The surface of the target covered by the binder was mostly helical, with neighbouring loops and a small stretch of strand, and it mixed exposed nonpolar side chains with charged ones. The target was an ester cyclase from Rhodospirillales, possibly a single domain of the protein. The binder was a 69-residue minibinder that lay against it mainly through the first of two helices. All structures and binding outcomes described here were computational predictions, not measurements.

Target sequence: MALLRATKAKSREGSVSDQTESHKALIRAHYEATINHFDPAKIDAQVAPDFVDHGSPGEAVRGPTGVKSQIASLHAAFPDLHVVVVDMIAEGDRVAVRSRFRGTHRGPFRGITPTGARIDVTGTFFWAIERGRIKERWGLLDTQCLLRQLGVP

Starting binder sequence: MSEAERKRKEKYLDELLSELMKLYRKIFRLEEFLKEEPNDEIARRELKEARAKTAEVQRKAAIVLRELQ

Predicted starting complex, target first:
């Protein structure tokens, strides 16, 4: 009796830890497949078909195609865009990430013509994962810092 | 549109976007080089060609995106 319960508890504890680390690994891999490199096959595997980005007040981003289109637009504006994860915590099916984005403004961005300015901004993103795929994202980029770096009042 | 046609267009879009990513980085590198070597004729020609190709691929990608909506 006691041995069976201890074995079950250890198995359950290990499974929870593996799931959390698996979710963190998925989000790290997603930043690599979207921002640091462009890998459409990995994006298709990582992102749920009914994925929704809630963070953008303008154009809706849906599914893997929406993600790919959004990423292409970002790289048109910042061809050298790169992200580093600063902090990451996960619990259950949720991951919270603080990320640092660097790049050079070389194409149109939100109606702003290229300034040539270098950017170095942080963003905070909240991810929901379902059945091993990214289902939802909320994101807050430091827009005031970004606009200041681009020289926009 | 059929499921097969949709998947074919999605694959084509992936190819167009992948090409754009390469072109955006190429243009960036050429622009940085030309800051230091503004009279390099080969780099100027390559930049002009890359910019023209980028516009062409962007137009194609926009059409495919519209068709997939």
């Amino acid at each position: 009796m006691a041995l069976l319960r201890a074995t079950k508890a250890k198995s359950r504890e290990g499974s929870v830890s593996d799931q959390t680390e698996s979710h963190k690994a998925l989000i790290r891999a997603h930043y690599e497949a979207t921002i640091n490199h462009f890998d459409p096959a990995k994006i298709d595997a990582q992102v749920a078909p009914d994925f929704v980005d809630h963070g953008s007040p303008g154009e809706a981003v849906r599914g893997p195609t929406g993600v790919k289109s959004q990423i292409a637009s970002l790289h048109a504006a910042f061809p050298d865009l790169h992200v580093v994860v600063v902090d990451m915590i996960a619990e259950g099916d949720r991951v919270a990430v603080r990320s640092r984005f660097r790049g050079t403004h070389r194409g149109p961005f939100r109606g702003i013509t290229p300034t040539g300015a270098r950017i170095d901004v942080t963003g905070t993103f909240f991810w929901a994962i379902e059945r091993g795929r990214i289902k939802e994202r909320w994101g807050l980029l430091d827009t005031q810092c970004l606009l200041r770096q681009l020289g926009v009042p | 549109m059929s499921e097969a046609e949709r998947k074919r267009k999605e694959k084509y879009l992936d190819e167009l976007l992948s090409e754009l990513m390469k072109l955006y980085r190429k243009i960036f590198r050429l622009e940085e080089f030309l800051k230091e070597e503004p009279n390099d004729e080969i780099a100027r020609r390559e930049l002009k060609e890359a910019r023209a190709k980028t516009a062409e691929v962007q137009r194609k990608a926009a059409i495919v995106l519209r068709e997939l909506q």

Round 1 applied L13F/Y24K to the starting design. On the binder's first helix, Leu13 had only grazed target Thr65, whereas Tyr24 had rested against target His75 and Ala76. The pair was strongly disfavored by the calculation, and the variant could not be placed reliably on the target. Exchanging a broad aromatic ring for a flexible, charged chain may have removed useful packing, although the bulkier Phe13 could also have been responsible.

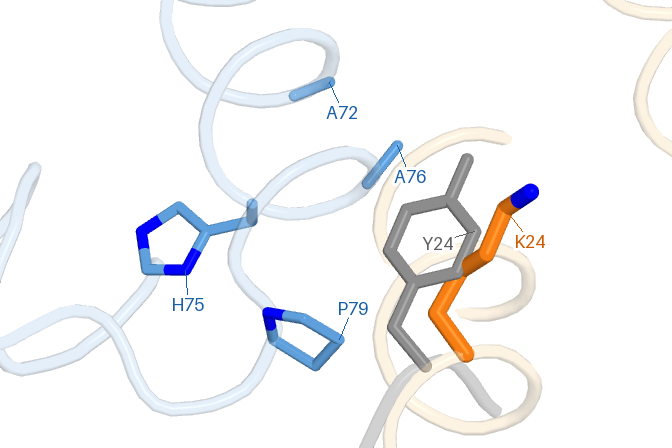
The Y24K change near target Ala72, His75, Ala76 and Pro79, with the old side chain in gray, the new one in orange and target residues in blue. The close-ups each come from a single predicted structure, whose polar contacts are dashed; only those that persist from model to model count as bonds in the text.

Round 2 introduced E31D/E32Q further along the same helix, where both glutamates had formed salt bridges with target Arg106. Predicted affinity was far lower, and no dependable binding position emerged. Aspartate keeps the charge but shortens the reach, while glutamine keeps the reach but loses the charge, so either could have weakened the pairing with the arginine.

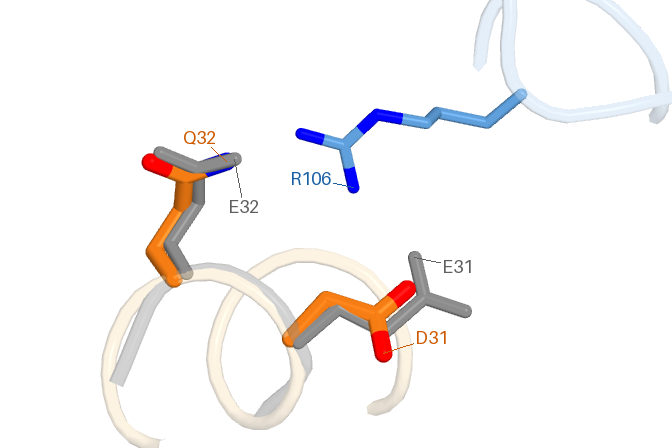
E31D/E32Q beside target Arg106, with the variant laid onto the earlier pose.

In round 3, Q69S replaced the binder's C-terminal residue, which had made no persistent contact with the target. The change was expected to reduce affinity greatly, and the model no longer settled on a trustworthy complex. The contacts offered no explanation.

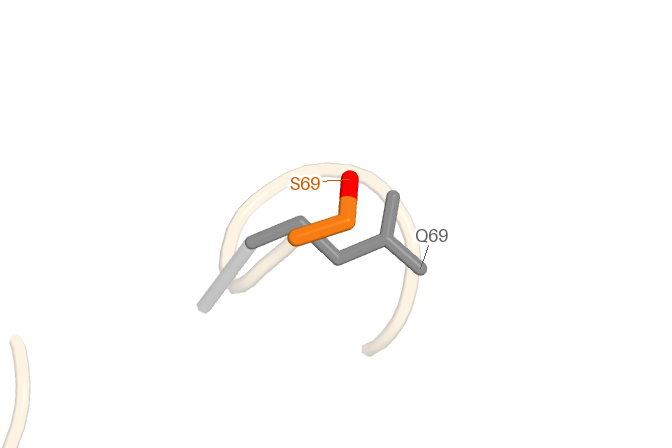
The Q69S change, with no target residue close enough to be drawn.

Round 4 combined L17A/E31N. Binder Leu17 had lain against target Phe38 and Lys68, and Glu31 had paired with target Arg106. The calculation disfavored this variant by a wide margin and left its placement uncertain. Alanine removes most of a hydrophobic side chain and asparagine removes a negative charge, so two separate parts of the interface may have suffered.

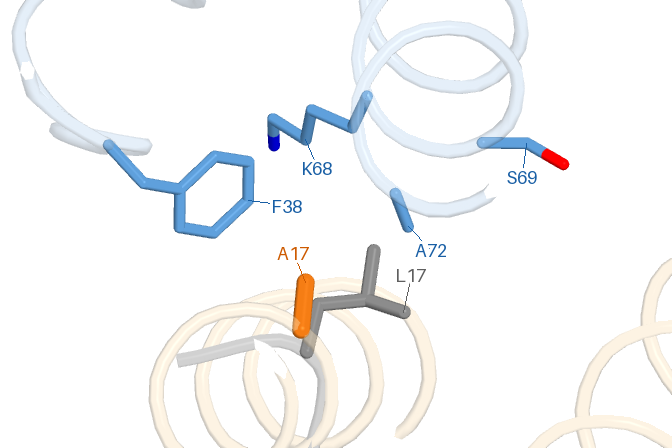
L17A near target Phe38, Lys68, Ser69 and Ala72, with the variant laid onto the earlier pose.

Round 5 tested F28Q/E31K. The ring of binder Phe28 had sat against target Pro79, Asp80, Thr104 and Arg106, the same arginine that Glu31 engaged. Predicted affinity fell steeply, with no reliable docked arrangement. Glutamine is a poor substitute for a flat nonpolar ring, and a lysine at position 31 would probably repel the arginine, but the two effects could not be separated.

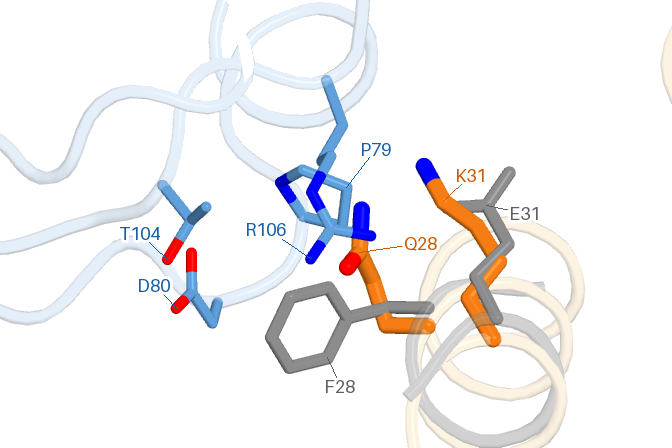
F28Q/E31K among target Pro79, Asp80, Thr104 and Arg106, with the variant laid onto the earlier pose.

Round 6 made F28V alone, changing the binder residue that had covered the target patch from Pro79 and Asp80 to Thr104 and Arg106. This too was expected to reduce affinity sharply, and the binder's position became unresolved. Hydrophobicity by itself was evidently insufficient. Valine was probably too short to span the patch, and it also suits a helix less well.

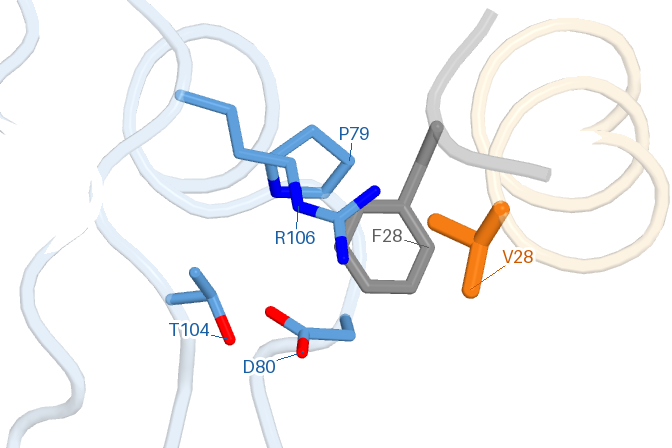
F28V with target Pro79, Asp80, Thr104 and Arg106.

The changes in round 7 were D14S/E32L. Binder Asp14 had touched target Pro40 and Lys68 and formed a salt bridge with the lysine, while lying close to the like-charged target Asp44. Glu32 had paired with target Arg106. The variant was heavily disfavored by the calculation and yielded no credible complex. Losing an acidic partner at each end of the interface plausibly outweighed any relief of repulsion from Asp44.

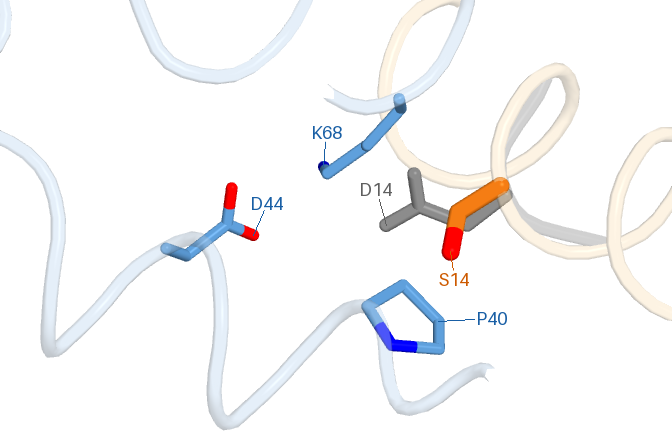
D14S near target Pro40, Asp44 and Lys68, with the variant laid onto the earlier pose.

Round 8 examined L17K, at the binder leucine that had nestled against target Phe38 and Lys68. Predicted affinity was much lower, and the calculation could not locate the binder with confidence. A likely reason was that the change put a positive charge on a nonpolar contact, immediately beside the target's own lysine.

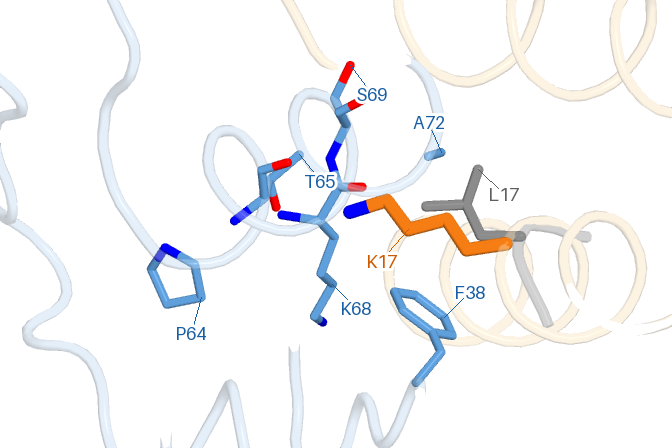
L17K near target Phe38, Pro64, Thr65, Lys68, Ser69 and Ala72, with the variant laid onto the earlier pose.

In round 9, E10D shortened a first-helix glutamate that had only brushed target Thr65. The calculation strongly disfavored it, again without a well-defined complex. So marginal a contact did not account for the result, though the lower helix propensity of aspartate may have contributed.

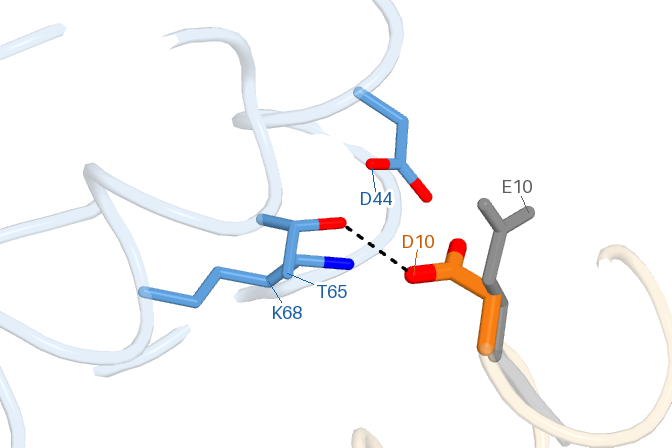
E10D near target Asp44, Thr65 and Lys68.

Round 10 applied Q58E/Q69S, still to the starting design. Neither Gln58, in the binder's second helix, nor the terminal Gln69 had maintained contact with the target. The pair was expected to enhance affinity, and the variant became the running best. Glu58 and Ser69 likewise stayed clear of the target, so the contacts did not explain the gain. Because Q69S alone had fared badly in round 3, the comparison pointed to Glu58, at least in the presence of Ser69, perhaps acting through the binder's own stability or overall charge.

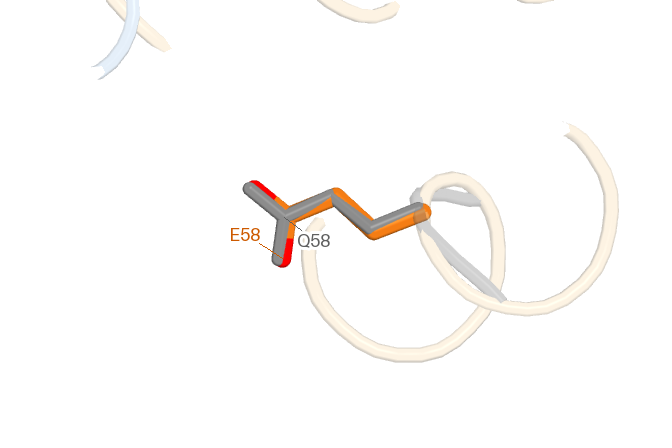
The Q58E change, with no target residue close enough to be drawn.

Round 11 added D14E/Y24R to this new running best. Binder Asp14 had contacted target Pro40 and Lys68, and Tyr24 had covered target His75 and Ala76. Predicted affinity was far lower. Glu14 retained the Pro40 contact, the salt bridge to Lys68 and the proximity to Asp44, but no longer packed against the lysine. Arg24 touched Ala76 without His75, and binder Leu65 on the second helix lost its contact with target Ser69. The fit appeared to have loosened in several places, and neither change could be singled out.

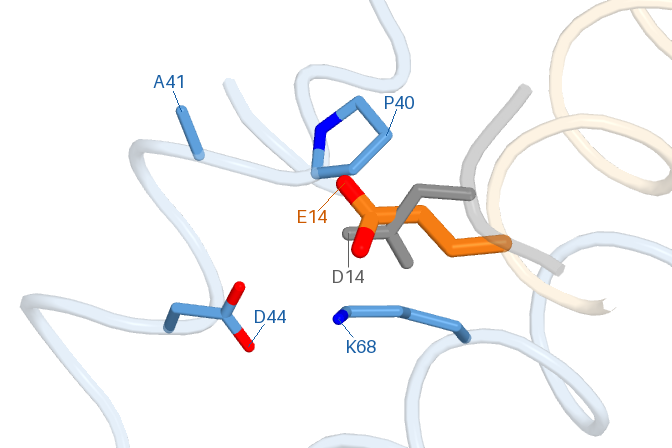
D14E near target Pro40, Ala41, Asp44 and Lys68.

Round 12 returned to the same positions with D14V/Y24V, replacing the aspartate paired with target Lys68 and the tyrosine lying on target His75 and Ala76. The result was markedly disfavored by the calculation, which found no reliable binding mode. Valine can supply neither a salt bridge nor an aromatic face, and the added β-branched residues may also have strained the helix.

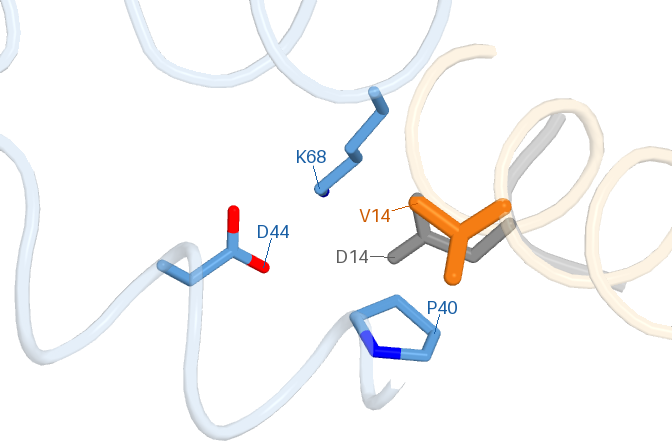
D14V near target Pro40, Asp44 and Lys68, with the variant laid onto the earlier pose.

Round 13 introduced M21I in the middle of the binding helix, where the methionine had rested on target Phe38 and His75. The change was favored by the calculation and joined Q58E/Q69S in the running best. Ile21 kept those contacts and also reached target Ala72. Its compact, branched side chain probably filled this nonpolar space more snugly than the slender, flexible methionine.

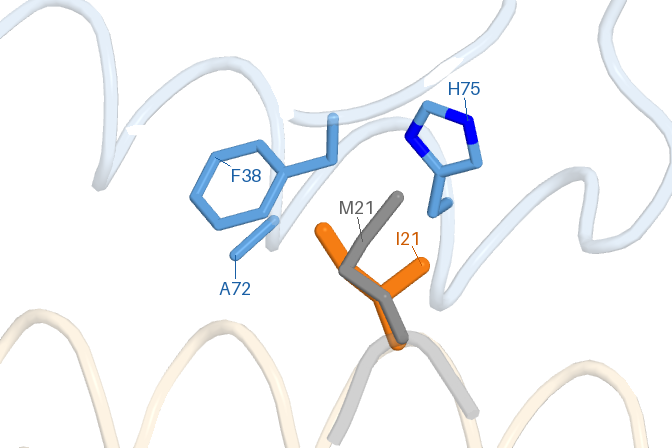
M21I among target Phe38, Ala72 and His75.

In round 14, L17V trimmed the binder leucine that had been in contact with target Phe38 and Lys68. It was expected to reduce affinity substantially. Val17 still touched Phe38 and picked up target Ala72, but it lost Lys68, and binder Ile21 lost its own contact with Ala72. Together with the alanine and lysine variants, this suggested that the position needed both the nonpolar character and the reach of leucine.

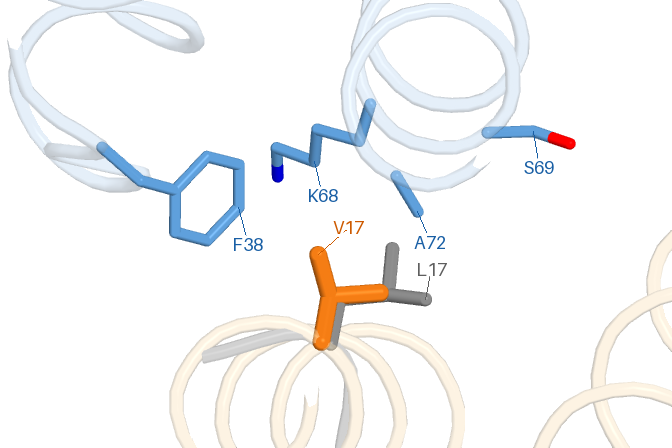
L17V near target Phe38, Lys68, Ser69 and Ala72.

Round 15 made D14Q, neutralizing the binder residue that had sat by target Pro40 and Asp44 and formed a salt bridge with Lys68. Predicted affinity was lower. The binder adopted a different pose, in which Gln14 lay against target Ala76 and hydrogen-bonded to its backbone. The charge pair with Lys68 may therefore have helped fix the helix in place, although round 11 had shown that keeping it was no guarantee of a favorable prediction.

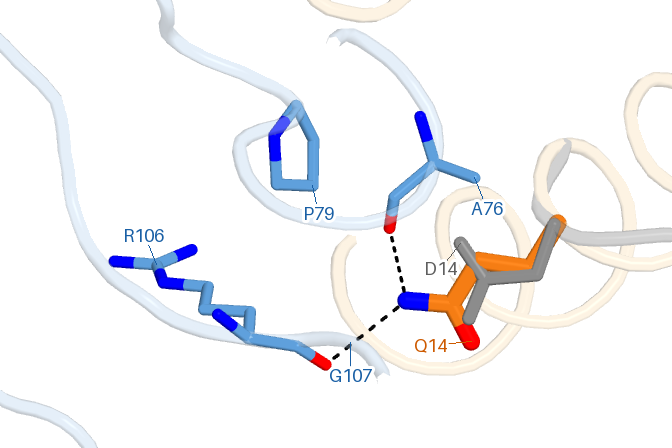
D14Q near target Ala76, Pro79, Arg106 and Gly107, with the old binder laid onto the new pose.

Round 16 tested Y24L on its own, at the tyrosine that had spanned target His75 and Ala76. The calculation disfavored the change. Leu24 kept Ala76 but lost His75, and a new contact between binder Leu17 and target Ala72 did not compensate. The aromatic ring was probably better shaped to lie against the histidine.

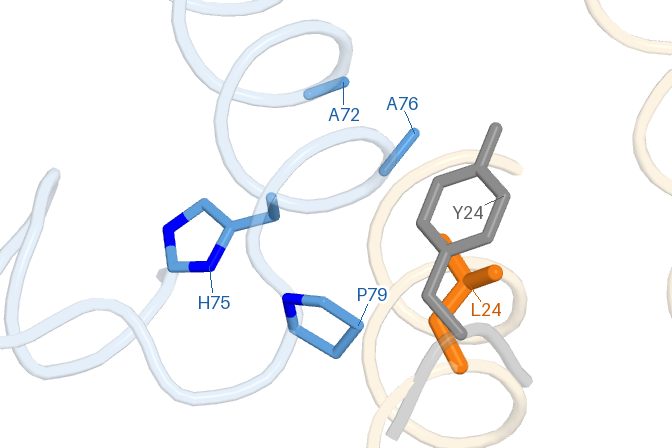
Y24L near target Ala72, His75, Ala76 and Pro79.

Round 17 combined Y24D/R25V. In the running best, Tyr24 had packed against target His75 and Ala76, while binder Arg25 had hydrogen-bonded to His75. The pair was expected to reduce affinity. Asp24 touched only Ala76, and Val25 merely skimmed target Pro79. Both positions had thus let go of His75, a plausible cause whose share at each position remained unknown.

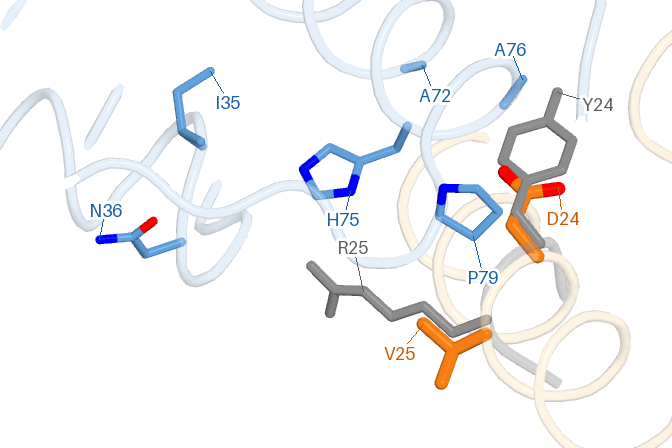
Y24D/R25V near target Ile35, Asn36, Ala72, His75, Ala76 and Pro79.

In round 18, S18A removed the hydroxyl from a binder serine that had touched target Phe38. Predicted affinity was essentially unchanged, and the running best kept its serine. Ala18 made the same contact with Phe38, suggesting that the hydroxyl contributed little.

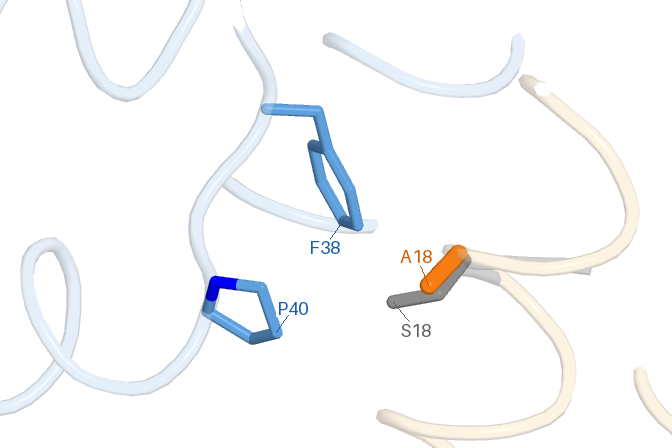
S18A near target Phe38 and Pro40.

The best design overall was that of round 13, carrying M21I/Q58E/Q69S. Its predicted affinity was far higher than that of the starting design, and its interface was modelled with confidence.

Final binder sequence: MSEAERKRKEKYLDELLSELIKLYRKIFRLEEFLKEEPNDEIARRELKEARAKTAEVERKAAIVLRELS

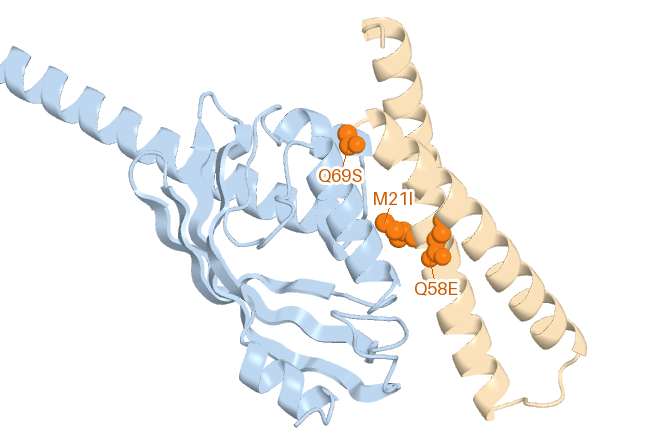
The whole final complex, with the target in pale blue, the binder in pale orange and the side chains that differ from the start as orange spheres.

For this target, the predictions favored a helix with a nonpolar and aromatic centre flanked by acidic residues. The centre consisted of binder Leu17 against target Phe38 and Lys68, Ile21 against Phe38, Ala72 and His75, Tyr24 against His75 and Ala76, and Phe28 against Pro79, Asp80, Thr104 and Arg106. Either serine or alanine served at position 18. At one end, binder Asp14 paired with target Lys68. At the other, Glu31 and Glu32 paired with target Arg106, although these glutamates, like Arg25 with its hydrogen bond to His75, were only ever changed alongside another residue. Binder Leu65 added a second-helix contact with target Ser69.

The calculations argued against shortening or charging position 17, giving up the aromatic rings at 24 and 28, and removing the acids that faced Lys68 and Arg106. They also favored keeping Glu10 and accepted Ser69 in the binder only together with Glu58, so residues with little or no target contact could not be assumed free to change.